Scientist: The target is the bacterial transcriptional repressor NrdR: MNCPVVKKDGRREPFDRGKILAGLKKACEKRPVSMERLEEVVGEIEASLQDRTEKEIPSSEVGEAIMRKLHDLDPVAYVRFASVYREFKDVNQFMDELKGFLTEKKKE

The starting binder is a nanobody: EVQLVESGGGLVQAGESLRLSCAASGSLDNVLLMGWYRQPPGKQREGVAAIFPGDMIVYAESVKGRFAISKANAKNTVYLQMNSLRPEDTAVYYCKVVQNGRSYWGQGTQVTVSS

Backbone model:
Amino acid sequence: MNCPVVKKDGRREPFDRGKILAGLKKACEKRPVSMERLEEVVGEIEASLQDRTEKEIPSSEVGEAIMRKLHDLDPVAYVRFASVYREFKDVNQFMDELKGFLTEKKKE
Amino acid sequence: EVQLVESGGGLVQAGESLRLSCAASGSLDNVLLMGWYRQPPGKQREGVAAIFPGDMIVYAESVKGRFAISKANAKNTVYLQMNSLRPEDTAVYYCKVVQNGRSYWGQGTQVTVSS
């Protein structure tokens, strides 16, 4: 991936798949997600960003792509990442709101 | 402070469609959730569809494939397209926004589906 990433403050950095992998590993800590699966997910994120026609990638789009993949991968990892990325202060409320939809069909 | 106004409810026959709208007034900042809930007669309020961070959409199983949630960020509006309506979809539908640890609810709009 050779498109630079543009940070919120306007700085440009090279695309760094290692940073994406590190973020995924932290979000998936103690979760049943293999390292092999995380490497596959990093590749999927890179591919999704390469389909863009723009010459630069806003850092917000990288964060959004990570969130989309984490939701499919592991809901707990998704909440962890999104809470840090969006600076949500009430992680329990986030989890409770999401869990209500994920588990509601199990009620009699 | 956020105020929510639902519209689009009504009386329809089974198999027909309705589109609900929820206009948010006030300042939307770092929204955790925008979504639709419903309260069927004599039952507790239940989730229908919601948009979470990263534009992650979640549906209740009973509405998957029939309902579609969407948003128009420029209008601070969330929509619920309800297709193939059934009598069991009869309920008061509520819009909900969660931000900054607070939940905001609209007044509700009645949807009645006759057979």
């Amino acid at each position: 991936m050779n498109c630079p990433v543009v940070k919120k403050d306007g700085r440009r950095e090279p695309f760094d798949r290692g940073k994406i992998l590190a973020g995924l590993k932290k979000a998936c800590e103690k979760r049943p997600v293999s390292m092999e699966r995380l490497e596959e997910v990093v590749g999927e994120i890179e591919a999704s960003l390469q389909d863009r026609t723009e010459k630069e990638i806003p850092s917000s789009e990288v964060g959004e792509a990570i969130m989309r993949k984490l939701h499919d991968l592991d809901p707990v990892a998704y909440v962890r990442f999104a809470s840090v990325y969006r600076e949500f202060k009430d992680v329990n409320q986030f989890m409770d709101e999401l869990k209500g939809f994920l588990t509601e069909k199990k009620k009699e | 402070e956020v105020q929510l106004v639902e519209s689009g409810g009504g009386l329809v026959q089974a198999g027909e469609s309705l589109r609900l709208s929820c206009a948010a007034s006030g300042s939307l900042d770092n929204v955790l959730l925008m979504g639709w809930y419903r309260q069927p007669p004599g039952k507790q309020r239940e989730g229908v569809a919601a948009i979470f961070p990263g534009d992650m959409i979640v549906y209740a199983e009973s509405v998957k494939g029939r309902f579609a949630i969407s948003k128009a960020n420029a209008k601070n509006t969330v929509y619920l397209q309800m297709n193939s309506l059934r009598p069991e979809d009869t309920a008061v539908y509520y819009c909900k926004v969660v931000q900054n640890g607070r939940s905001y609810w609209g007044q509700g709009t009645q949807v009645t589906v006759s057979s």

Where do they meet?

Colleague: On a largely helical face of the target, where Tyr78, Phe88, Phe94, Leu98 and Phe101 form a hydrophobic surface among polar residues such as Glu64, Arg68, His71, Arg86 and Glu97. The nanobody, numbered sequentially along its chain, meets it with its CDR loops and part of its framework. All the structures and binding outcomes here are computed, and none has been measured.

Scientist: Is it true that the binder edit Gly54Arg would leave binding unaffected?

Colleague: No, predicted binding drops sharply. Gly54, in CDR2, hydrogen-bonds through its backbone to the target's Glu64. The mutant has no reliable pose. Arginine might seem a good partner for glutamate, but with the backbone so close to the target, a long side chain probably has nowhere to go.

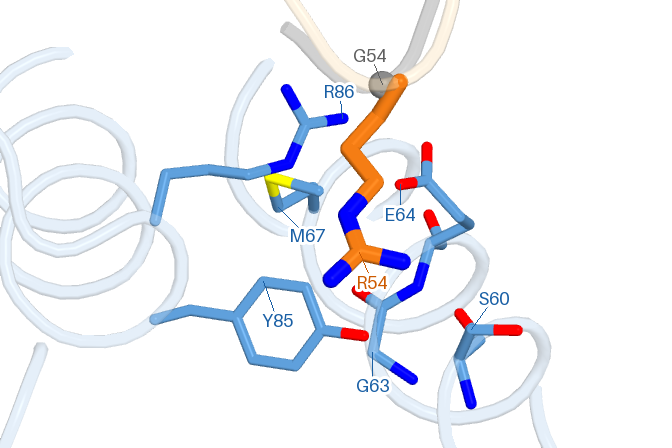
Gly54Arg laid onto the earlier pose near target Glu64, Met67 and Arg86, with the old side chain gray, the new one orange and target residues blue. Dashes in these pictures mark polar contacts in a single prediction; the text follows the consensus of the predictions, so the two can differ.

Scientist: Does Gly101Ile weaken or strengthen the binder's grip?

Colleague: It greatly weakens the predicted grip. The binder's Gly101, in CDR3, only grazes the target's Gln93, and with isoleucine no convincing complex emerges. So light a contact explains little, though a bulky, branched side chain may distort the loop.

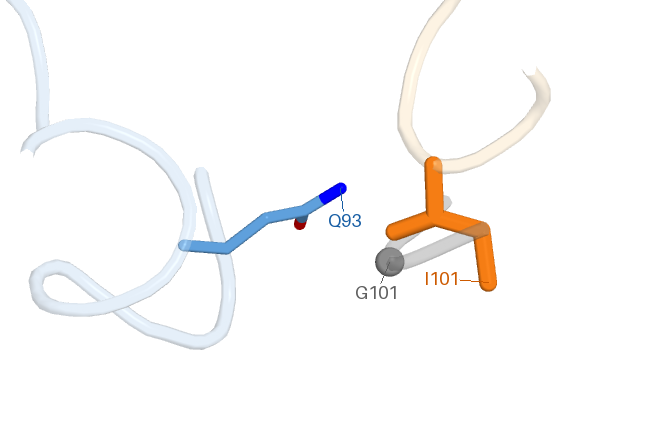
Gly101Ile beside the target's Gln93.

Scientist: Assess whether the Val58Leu mutant is likely to gain or lose affinity.

Colleague: Likely neither; predicted affinity holds. Val58, in CDR2, rests against the target's Phe101, and leucine keeps that contact while reaching Leu102. Elsewhere, binder Pro53 picks up target Met67, but binder Phe52 loses target Phe94. The gains and the loss may cancel. The starting sequence remains the working design.

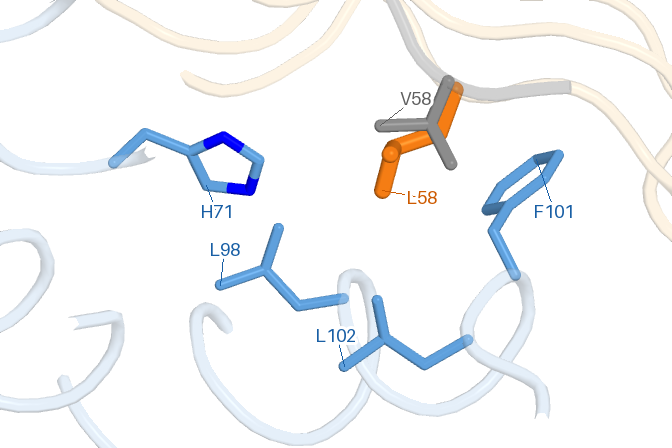
Val58Leu with target His71, Leu98, Phe101 and Leu102.

Scientist: True or false: relative to the working design, Leu32Arg would favor binding.

Colleague: False; it is predicted to disfavor binding heavily. Leu32, in CDR1, nestles against the target's Phe88 and Phe94. With arginine, the binder cannot be placed with confidence. A long, charged side chain is presumably a poor substitute for a compact hydrophobic one against those rings.

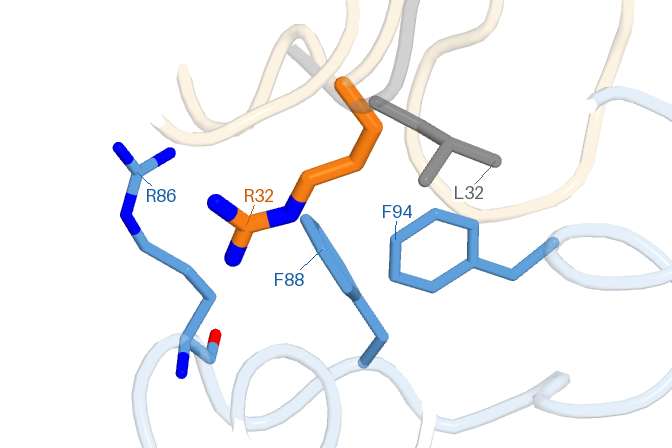
Leu32Arg laid onto the earlier pose, with target Arg86, Phe88 and Phe94.

Scientist: Pick the word for the Phe52Leu mutant's binding: stronger or weaker?

Colleague: Much weaker, by prediction. The binder's Phe52, in CDR2, lies against the target's Phe94, Glu97, Leu98 and Phe101. Leucine is hydrophobic too, yet it yields no dependable pose. That suggests this spot needs the breadth and flatness of a ring.

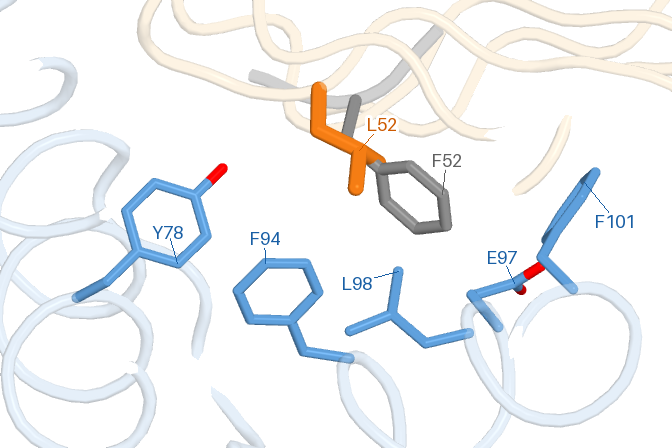
Phe52Leu among target Tyr78, Phe94, Glu97, Leu98 and Phe101.

Scientist: Would Phe52Gly leave binding unaffected?

Colleague: No, computed binding falls steeply, and the binding arrangement is again uncertain. Glycine removes the whole side chain that covers the target's Phe94, Leu98 and Phe101. That would be expected to leave a cavity in the middle of the interface and loosen CDR2.

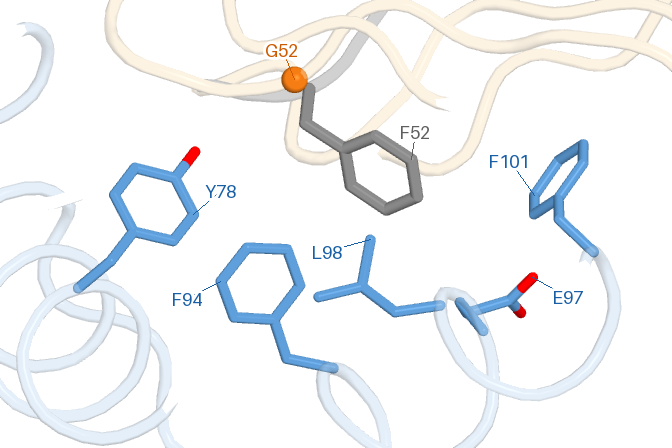
Phe52Gly with target Tyr78, Phe94, Glu97, Leu98 and Phe101.

Scientist: Does Gly101Ser weaken or strengthen the grip?

Colleague: Neither; the modelled grip is essentially unchanged. Where glycine skims the target's Gln93, serine also brushes Lys89 and Asp90, without any substantial interaction. Taken with the isoleucine mutant, this suggests that a small polar side chain fits on this edge while a bulky hydrophobic one does not. The working design keeps glycine.

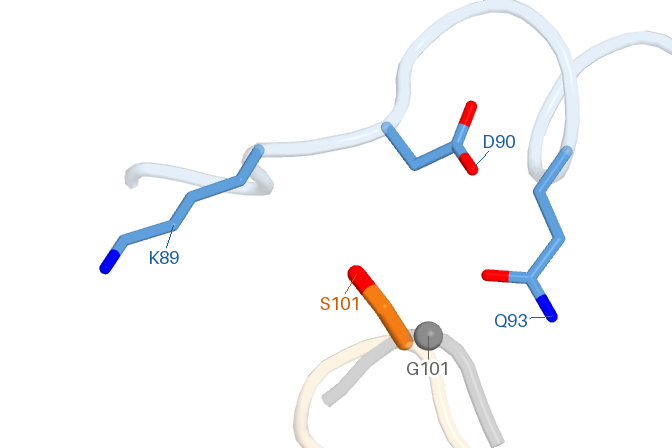
Gly101Ser near target Lys89, Asp90 and Gln93.

Scientist: Is the Pro53Tyr mutant likely to gain or lose affinity?

Colleague: It is predicted to lose a great deal. Pro53, in CDR2, sets its ring against the target's Phe88 and Phe94 while its backbone hydrogen-bonds to Tyr78. No credible pose is found with tyrosine. It is probably too large for that niche, and it also gives up proline's restraint on the loop.

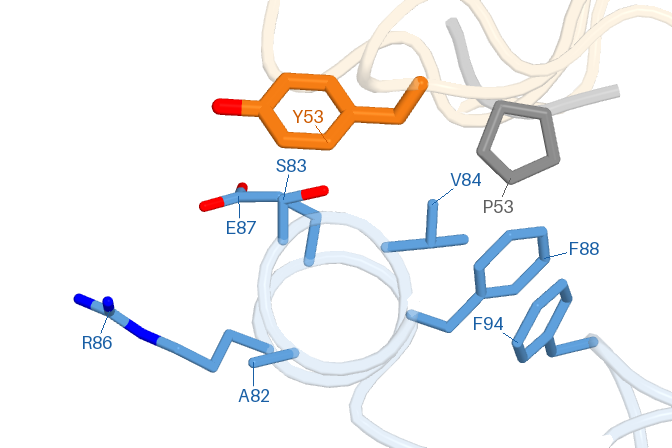
Pro53Tyr with target Ala82, Arg86, Phe88 and Phe94.

Scientist: True or false: Met56Tyr would favor binding.

Colleague: True, according to the prediction. Met56, in CDR2, leans on the target's Arg68, His71 and Tyr78. Tyrosine keeps His71 and Tyr78, lets go of Arg68 and reaches Leu98. A less flexible side chain may settle against this partly aromatic patch more readily than methionine does. This mutant becomes the working design.

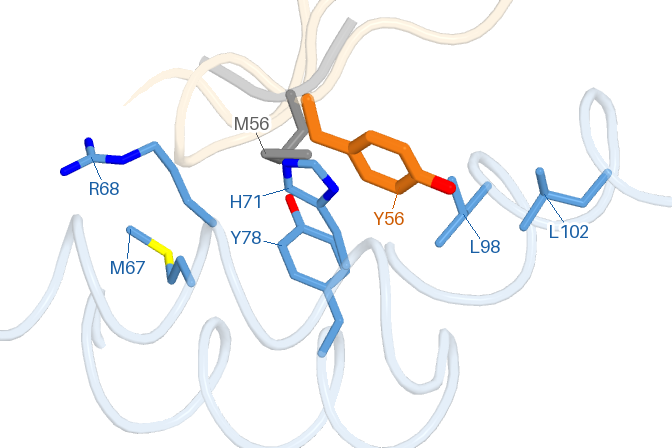
Met56Tyr with target Arg68, His71, Tyr78 and Leu98.

Scientist: And Tyr56Val, made on that design: stronger or weaker?

Colleague: Stronger, as modelled. Valine gives up the target's Leu98, regains Arg68 and stays against His71 and Tyr78. Those are the same partners methionine has, so the contacts alone don't explain the gain, and an aromatic ring is evidently not required. Perhaps a short, branched side chain covers the patch with little freedom to lose on binding. Val56 is carried forward in the working design.

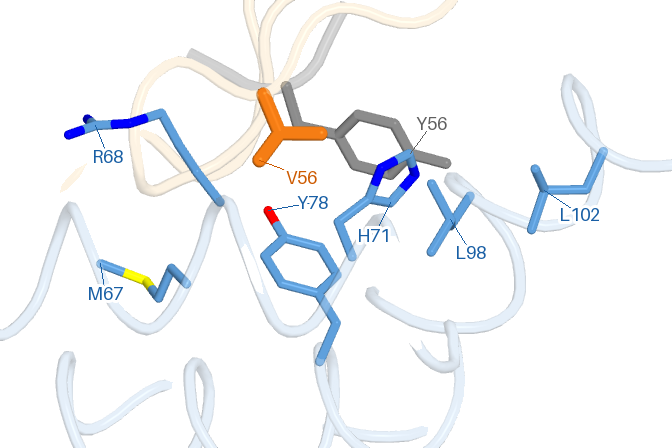
Tyr56Val with target Arg68, His71, Tyr78 and Leu98.

Scientist: Is it true that Leu32Glu would leave binding unaffected?

Colleague: No, a large drop is predicted. The leucine that meets the target's Phe88 and Phe94 gives way to a carboxylate, and the complex has no trustworthy pose. With both charges faring badly here, the likely problem is lost hydrophobic packing, along with the cost of pulling a charge out of water.

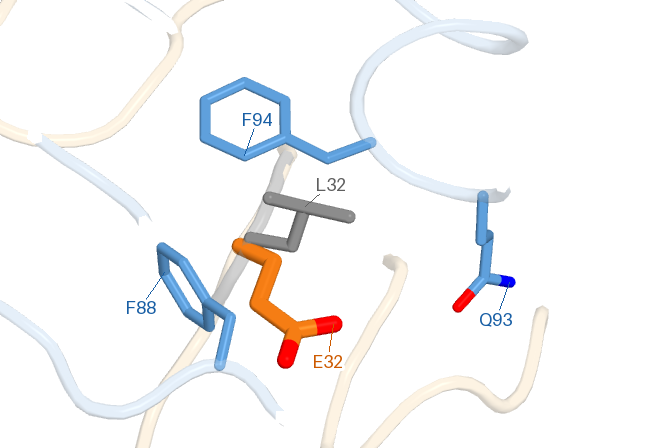
Leu32Glu laid onto the earlier pose, with target Phe88, Gln93 and Phe94.

Scientist: Does Leu32Gly weaken or strengthen the grip?

Colleague: It weakens the computed grip severely, leaving the binder's placement unresolved. Glycine brings no charge, but it offers the target's Phe88 and Phe94 no side chain to press against. Avoiding charge therefore seems insufficient: the position appears to need leucine's hydrophobic bulk.

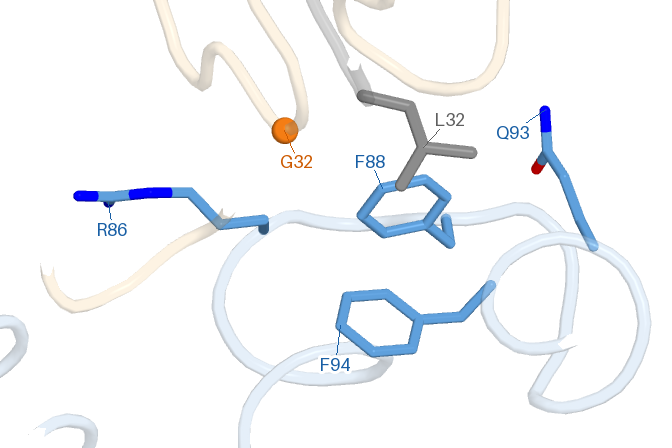
Leu32Gly with target Arg86, Phe88, Gln93 and Phe94.

Scientist: Assess whether the Phe52Tyr mutant is likely to gain or lose affinity.

Colleague: Likely to lose it, though the predicted loss is milder than with leucine or glycine. Tyrosine still touches the target's Glu97 and Leu98 and adds a hydrogen bond to the Glu97 backbone, but the contacts with Phe94 and Phe101 disappear. Accommodating the hydroxyl may shift the ring, and the new bond apparently doesn't repay the lost aromatic packing.

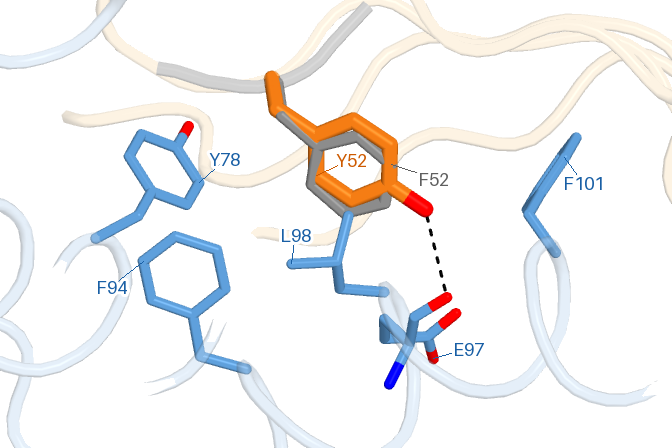
Phe52Tyr among target Tyr78, Phe94, Glu97, Leu98 and Phe101.

Scientist: True or false: relative to the working design, Asn30Asp would favor binding.

Colleague: False; it is expected to disfavor binding. Asn30, in CDR1, hydrogen-bonds to both the backbone and the side chain of the target's Arg86 and lies against Phe88. The mutant adopts a different pose, in which aspartate forms a salt bridge with target Arg31 and touches Val76. Asparagine can both donate and accept hydrogen bonds, whereas aspartate only accepts, which may be why the original arrangement is lost.

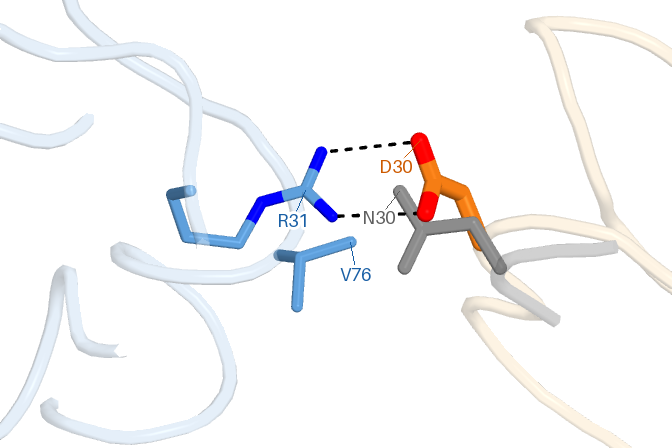
Asn30Asp with the old binder laid onto the new pose, beside target Arg31 and Val76.

Scientist: Stronger or weaker for Val98Tyr?

Colleague: Far weaker in the prediction. The binder's Val98, in CDR3, makes only glancing contact with the target's Gln93 and Glu97, and tyrosine leaves no well-defined pose. The old contacts hardly account for that. The large ring may crowd this polar edge or disturb the binder's own loop.

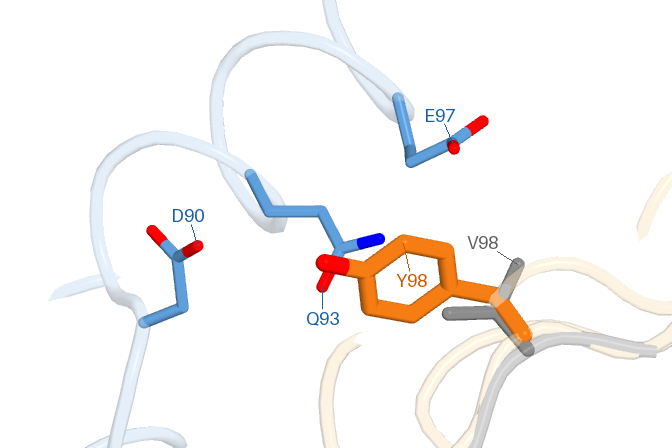
Val98Tyr laid onto the earlier pose, with target Asp90, Gln93 and Glu97.

Scientist: Would Pro53Val leave binding unaffected?

Colleague: No, predicted binding drops. Valine preserves the backbone hydrogen bond to the target's Tyr78 and the packing against Phe88 and Phe94, and it adds Met67 and Arg86, so lost contacts are not the explanation. Valine seems to fit the space better than tyrosine, but neither restrains the backbone as proline does, and that may matter more than the extra contacts.

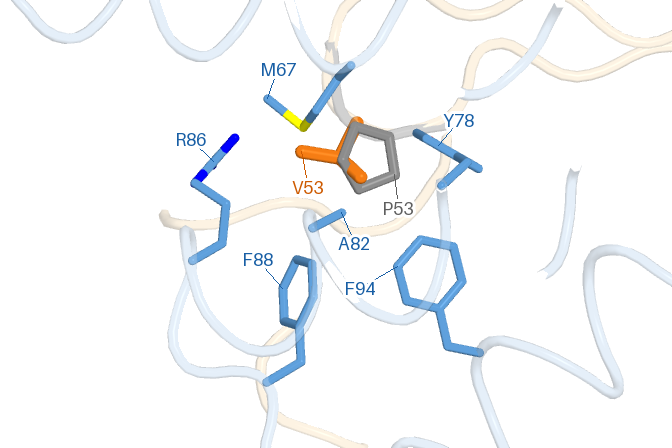
Pro53Val with target Met67, Tyr78, Arg86, Phe88 and Phe94.

Scientist: Which design comes out best overall?

Colleague: The one that differs from the start only by Met56Val, reached by way of tyrosine: EVQLVESGGGLVQAGESLRLSCAASGSLDNVLLMGWYRQPPGKQREGVAAIFPGDVIVYAESVKGRFAISKANAKNTVYLQMNSLRPEDTAVYYCKVVQNGRSYWGQGTQVTVSS

It is predicted to bind far better than the starting design, with moderate confidence in the modelled interface.

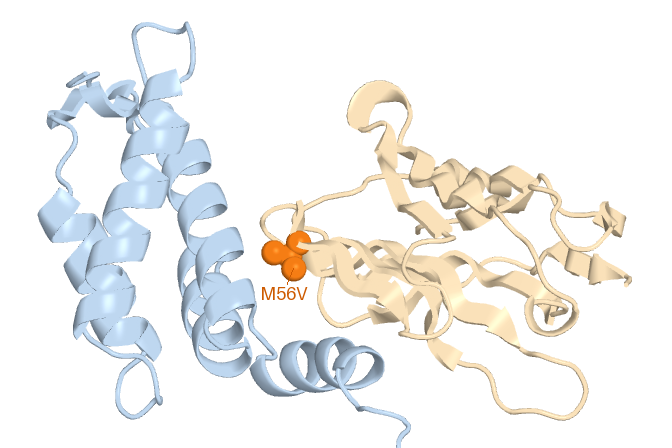
The whole final complex, with the target pale blue, the binder pale orange and the side chain changed by Met56Val as orange spheres.

Scientist: So what does this target want from a binder?

Colleague: The predictions favor a close-fitting hydrophobic core: the binder's Phe52 as an unsubstituted ring against target Phe94, Leu98 and Phe101, with Leu32 and a rigid Pro53 against target Phe88 and Phe94. At binder position 56 they favor compact valine, facing target Arg68, His71 and Tyr78. Position 58 takes valine or leucine against target Phe101.

Around that core, they favor the binder's neutral Asn30 for hydrogen bonding to target Arg86, and Gly54, whose backbone bonds to target Arg68 in the final model. Binder Tyr37 and Lys96 hold target Glu97 by a hydrogen bond and a salt bridge, though no mutant tests them.

They disfavor charge or lost bulk at binder position 32, a smaller side chain or an added hydroxyl at 52, a negative charge at 30, and large side chains at 53, 54, 98 and 101. Extra contacts alone do not reliably improve predicted binding; fit against the target's aromatic surface appears to count for more.